# A nanobody against a Campylobacterales plasmid stabilization protein

The target was a plasmid stabilization system protein from Campylobacterales, possibly a single domain of it: MYKIILHKKVIKFINSRNPKDKQKIKEKFELLQNNPYPSNYNIDVKKMRNANGFRLRISDYRFLYDVVEDELIIYMENGDNRGDIY

The starting binder was a nanobody of 126 residues: QVQLVESGGGLVQAGGSLRLSCAVSGRISSSALVGWFRQAPGKEREFVATILWNVGTPLYADSVKGRFTISRDTAKNMVFLQMNSLKIEDTALYYCAVERGSPFPVYDDPKDYAYWGQGTQVTVSS

Here is the predicted structure of the unmutated complex.
């Protein structure tokens, strides 16, 4: 339903993950396309406190995205591993 | 099937402006990205800006944000790039391109674009 459009740095992050995690990320992105809001009980989504954007958590990974509702578009700008903060 | 022709390049002083045009022949999918890339001598092709064809939502490289504006005219099958506050480092051959149609398209990766124009040269002088 929603189209996910990725920044290059997001795909680079995903492609450096092992095959099991890549598959899990793909499955969670497919669930995100159905409903990108916190009301989706199949995924771990929160609205970010200081922006209009959202955060999808998958295992130790997080992905930051914006939603353009009128166009049914999800712009995914960032992904990282929580442990990499340090 | 889809052919693209860029125009509007030229020589301009730093701080100046140019407007690039891209005429697209053929059908563009309503959900496709149509964008601008550039290539300076000795460098790889670099993302500049892209736009969702049907709805007109733009995305920009950080290096051009606030200076460049992408737009499109669906009735005329055209895409434009308004370039303001030009810098010497903006000197490049500018290409327009249409999305390949990947399941999760990467908007700033040239590999996700299938159709390319021949380019129009932009040269910024001091």
């Amino acid at each position: 339903m929603y189209k996910i459009i990725l920044h290059k740095k997001v795909i680079k992050f995903i492609n450096s993950r092992n095959p099991k995690d890549k598959q899990k990320i793909k499955e969670k992105f497919e669930l995100l396309q159905n409903n990108p809001y916190p009301s989706n009980y199949n995924i771990d989504v929160k609205k970010m406190r200081n922006a209009n954007g959202f955060r999808l958590r998958i295992s130790d990974y997080r992905f930051l995205y914006d939603v353009v509702e009128d166009e049914l578009i999800i712009y995914m700008e960032n992904g990282d591993n929580r442990g990499d903060i340090y | 099937q889809v052919q693209l022709v860029e125009s509007g390049g030229g020589l301009v002083q730093a701080g100046g402006s140019l407007r690039l045009s891209c005429a697209v022949s053929g059908r563009i999918s309503s959900s496709a990205l149509v964008g601008w890339f550039r290539q300076a001598p000795g460098k790889e092709r670099e993302f500049v800006a892209t736009i969702l064809w049907n709805v007109g939502t733009p995305l920009y490289a950080d290096s051009v944000k606030g200076r460049f504006t992408i737009s499109r005219d669906t009735a005329k099958n055209m895409v434009f790039l308004q370039m303001n506050s030009l810098k010497i480092e903006d000197t490049a051959l500018y290409y327009c391109a249409v999305e390949r149609g990947s399941p999760f398209p990467v908007y700033d990766d040239p590999k996700d674009y299938a159709y390319w124009g021949q380019g129009t040269q932009v040269t910024v002088s001091s």

Numbering is sequential along each chain, without an antibody scheme. All structures and binding effects described here came from prediction, and none was measured.

The site centred on the target's strand from K3 to L6, the following H7, and helical K8 and I11. Alongside lay its helical E71 and strand residues I73, Y75 and E77. The binder's CDR3 ran along the first stretch, CDR2 covered E71 to Y75, and CDR1 reached K3 and I5.

## CDR2 and the target's Y75

The first round made T57->G in CDR2, and the predicted interface was better than that of the starting design. The threonine had hydrogen-bonded to target E71 and rested against Y75. Glycine gave up both contacts and hydrogen-bonded to Y75 through its backbone, perhaps because losing the side chain allowed a closer approach. This design became the running best.

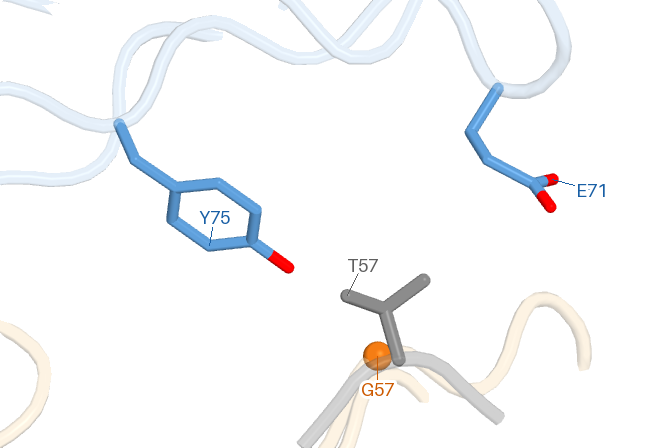
T57->G beside target E71 and Y75, with the old side chain in gray, the new one in orange and target residues in blue. These views use one predicted model apiece and draw its polar contacts as dashes; some don't hold up in repeat predictions, and the text doesn't count them.

After L59->F, also in CDR2, the binder was predicted to hold the target more loosely than the running best. Both side chains lay against target Y75, but with phenylalanine, binder Y107 lost its contacts with target E77 and binder D108 lost its hydrogen bond to target H7. The larger ring may have shifted how CDR3 sat. Leucine stayed.

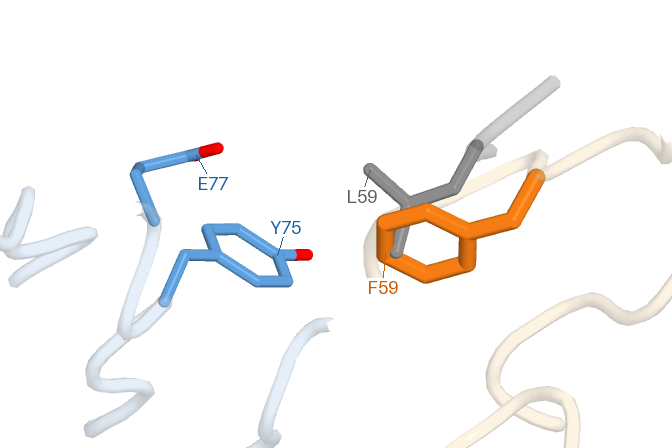
L59->F with target Y75 and E77.

## CDR1 and the tip of CDR3

For L33->A in CDR1, computed binding worsened sharply. The leucine had packed against target I5, and the alanine variant yielded no reliable model of the complex. A methyl group is probably too short to cover that hydrophobic strand residue, and the mutation was dropped.

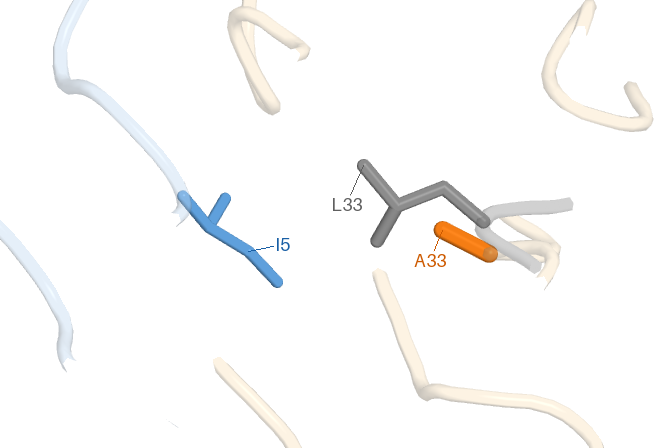
L33->A with target I5.

With L33->F and the CDR3 mutation D108->T together, binding was expected to fall far below the running best. No trustworthy complex emerged, so neither was kept. Phenylalanine may have crowded target I5, while threonine removed the carboxylate of a residue that had touched and hydrogen-bonded to target H7 and K8. Either mutation, or both, could have been responsible.

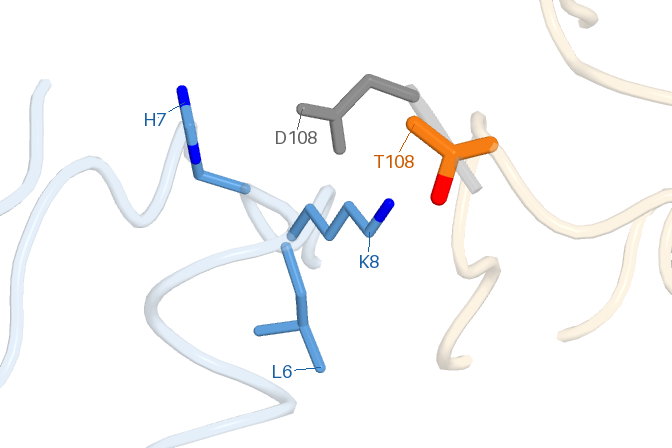
D108->T with target L6, H7 and K8.

The modelled interface for V106->K in CDR3 was far worse than that of the running best. Valine had nestled among target L6, K8 and I11, whereas the lysine variant could not be placed with confidence. Putting a positive charge on a largely nonpolar patch, beside another lysine, was the likely problem. Valine remained.

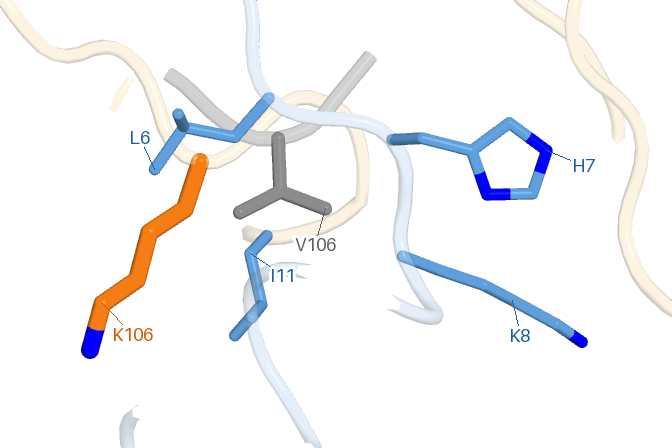
V106->K with target L6, H7, K8 and I11.

After S31->T in CDR1 and L59->D in CDR2, the predicted grip was looser than that of the running best. Threonine kept the serine's backbone hydrogen bond to target K3 and added packing on E71 and I73. Aspartate lost the leucine's contact with target Y75 and found no steady partner. In CDR3, Y107 stopped packing on target E77 and D108 lost its bond to target H7. Those losses echoed L59->F, which casts suspicion on position 59, but the two mutations were not separated. Both were discarded.

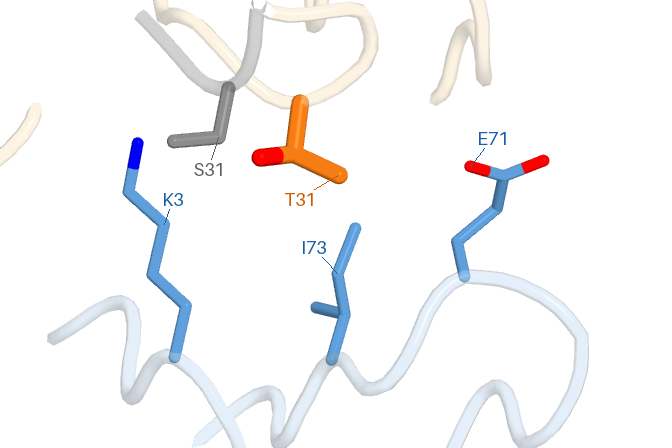
S31->T with target K3, E71 and I73.

## CDR3 around the target's H7

The next round made Y107->N, and predicted binding worsened greatly. The tyrosine had packed against target I5, L6, H7 and E77, paired its backbone with L6, and hydrogen-bonded to E77. Asparagine gave no dependable binding mode, presumably because a small amide cannot cover the same surface.

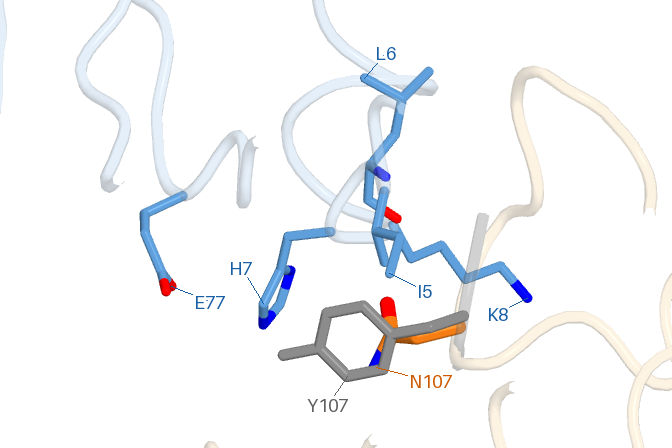
Y107->N with target I5, L6, H7, K8 and E77.

With Y107->Q, binding was expected to decrease steeply from the running best. Again no convincing complex formed. Glutamine reaches farther than asparagine and can hydrogen-bond, but it lacks the broad ring that had lain across target I5 and H7.

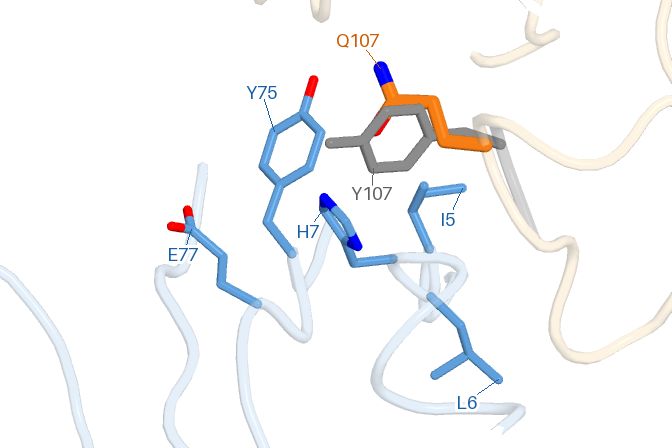
Y107->Q with target I5, L6, H7, Y75 and E77.

The interface computed for D108->R was much poorer than that of the running best. Aspartate had hydrogen-bonded to target H7 and the backbone of K8 at the start of a helix, a place that often suits a short acidic side chain. Arginine left the binder without a credible placement, plausibly because it was long and brought positive charge next to K8. Aspartate was retained.

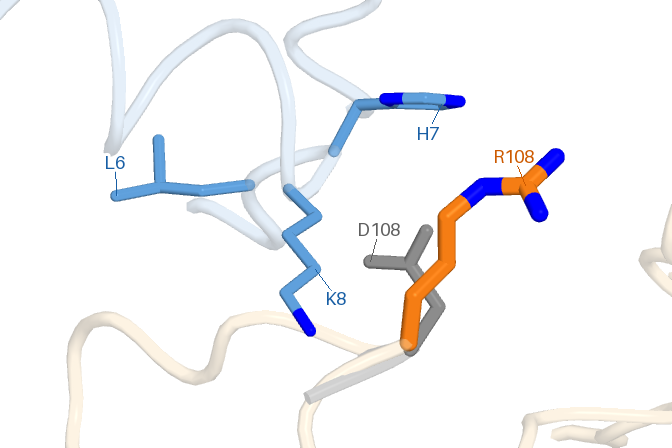
D108->R with target L6, H7 and K8.

After Y107->I, the binder was predicted to hold on far more weakly than the running best, with no reliable complex to inspect. Isoleucine is hydrophobic but has neither the flat ring nor the hydroxyl to offer target E77. Together with the two amides, this suggested that the position needed tyrosine's combination of shape and polarity, and tyrosine stayed.

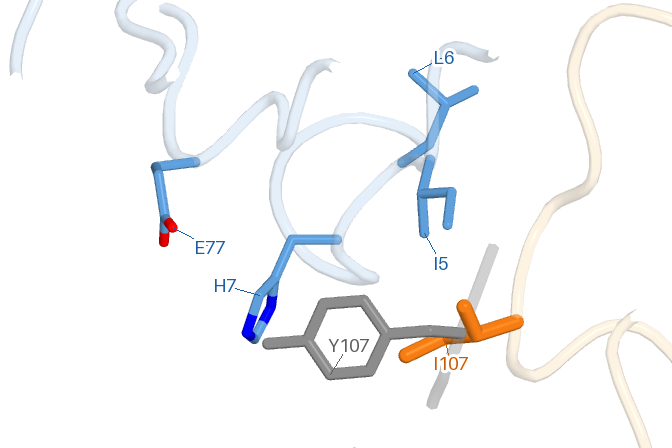
Y107->I with target I5, L6, H7 and E77.

## CDR3 along the target's first strand

For P105->V, predicted binding improved greatly. Proline had packed on target K3 and formed a backbone hydrogen bond with L6. Valine kept both and added backbone pairing with target I4. Binder P103 also paired with I4, and binder N54 gained packing and a hydrogen bond at target E71. Valine has the backbone NH that proline lacks and favors an extended conformation, which probably let CDR3 pair more fully with the strand. This became the running best.

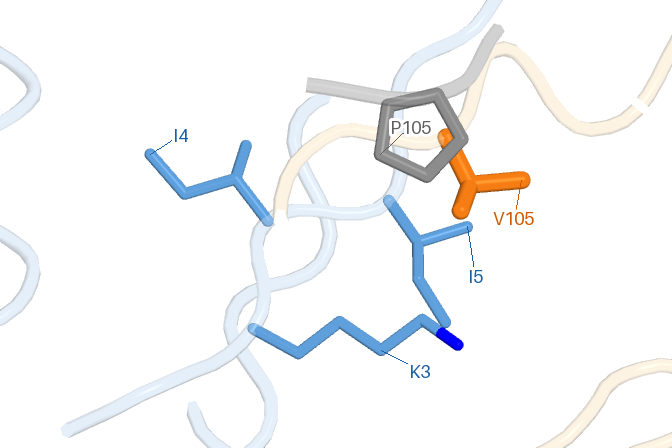
P105->V with target K3, I4 and I5.

With V105->D, binding was expected to drop far below the new running best. The valine's packing on target K3 and pairing with I4 and L6 gave way to no dependable complex. Aspartate also has a backbone NH, and might have attracted K3, but it is a poor strand former and costly to bury. The position apparently needed a suitable side chain too, so valine was kept.

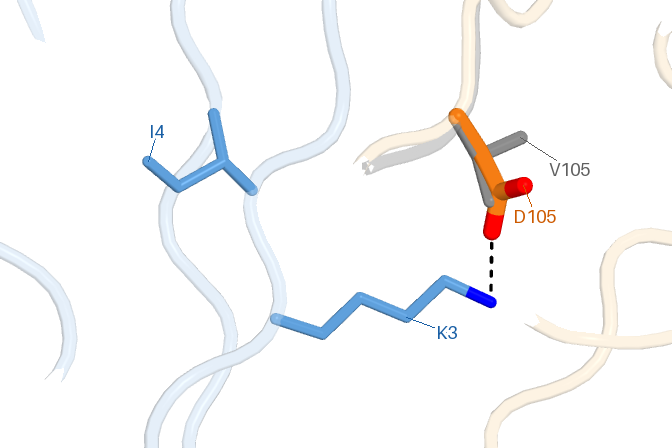
V105->D with target K3 and I4.

## CDR1, CDR2 and the strand's far end

Combining S31->K in CDR1 with F104->V in CDR3 gave a better predicted interface than the running best. Lysine traded the serine's backbone bond to target K3 for a hydrogen bond to the backbone of E71 and packing on I73. Valine touched target I4 and L6, where phenylalanine had touched I4 and F29. Binder S102 gained a backbone hydrogen bond to target K3 and binder V105 gained packing on target I5, while binder N54 let go of target E71. The strand pairing may have settled further, though neither mutation could be credited alone. Both were carried forward.

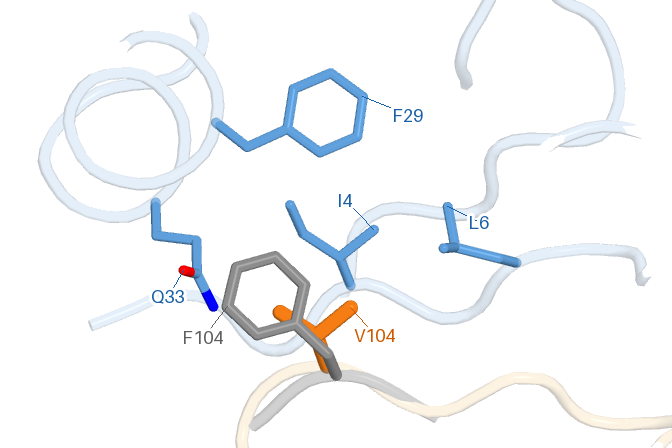
F104->V with target I4, L6, F29 and Q33.

After G57->Y, the modelled hold on the target was looser than that of the running best. Glycine by now only grazed target Y75, and tyrosine packed against it. Binder N54 regained target E71, but binder S102 lost its bond to target K3. Since glycine had also beaten threonine, a side chain here may interfere with the overall seating even while making contacts. Glycine stayed.

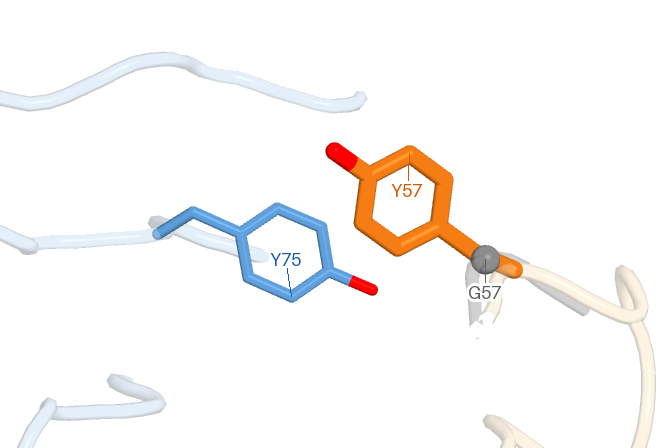
G57->Y with target Y75.

For P103->I in CDR3, predicted binding held about steady. Both residues paired with the backbone of target I4 and made a backbone hydrogen bond to Q33. These main-chain contacts seemed indifferent to the side chain, and proline was left in place.

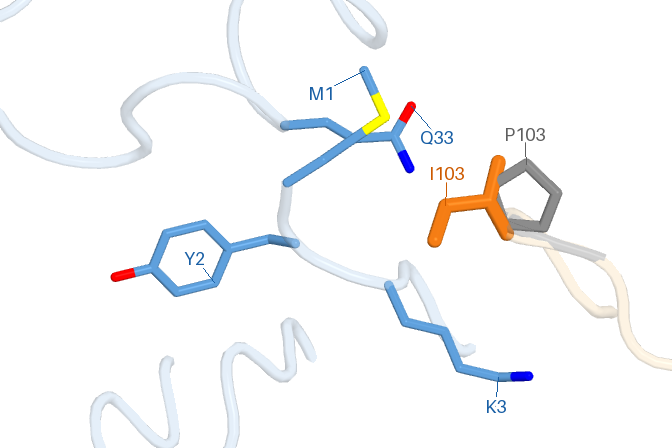
P103->I with target M1, Y2, K3 and Q33.

With P103->T, binding was expected to stay level with the running best. Threonine preserved the same backbone bonds and added packing on target M1, while binder L52 lost contact with target Y75. The exchange brought no evident gain, so the running best was unchanged.

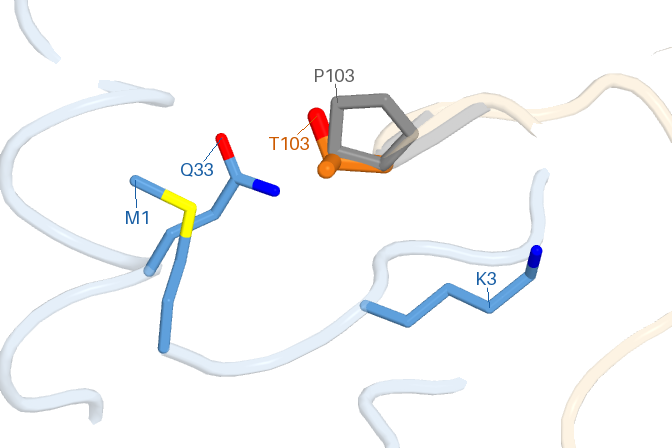
P103->T with target M1, K3 and Q33.

## The assembled interface

The best design overall carried S31->K, T57->G, F104->V and P105->V. Its interface was modelled with confidence, and its predicted binding was far better than at the start.

Its sequence was: QVQLVESGGGLVQAGGSLRLSCAVSGRISSKALVGWFRQAPGKEREFVATILWNVGGPLYADSVKGRFTISRDTAKNMVFLQMNSLKIEDTALYYCAVERGSPVVVYDDPKDYAYWGQGTQVTVSS

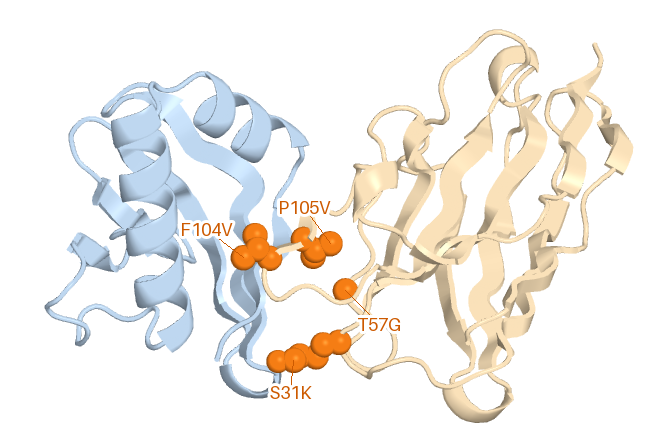
The final complex, with the target in pale blue, the binder in pale orange and side chains that differ from the start as orange spheres.

The predictions favored a CDR3 that paired its backbone with target I4 and L6. Valine served better than proline or aspartate at binder position 105, whereas 103 accepted proline, isoleucine or threonine. They also favored nonpolar V106 against target L6 and I11, aromatic Y107 spanning target I5 to E77, and short, acidic D108 beside target H7 and K8.

Outside CDR3, they favored leucine at 33 against target I5, leucine at 59 against target Y75, and no side chain at 57. Binder K31 and V104 were supported only as a pair. Binder L52, V55, D109 and E99, with its salt bridge to target K3, also lined the interface but went untested. The predictions argued against charge at 105 or 106, arginine at 108, loss of the ring at 107, shrinking 33, and added bulk at 57 or 59.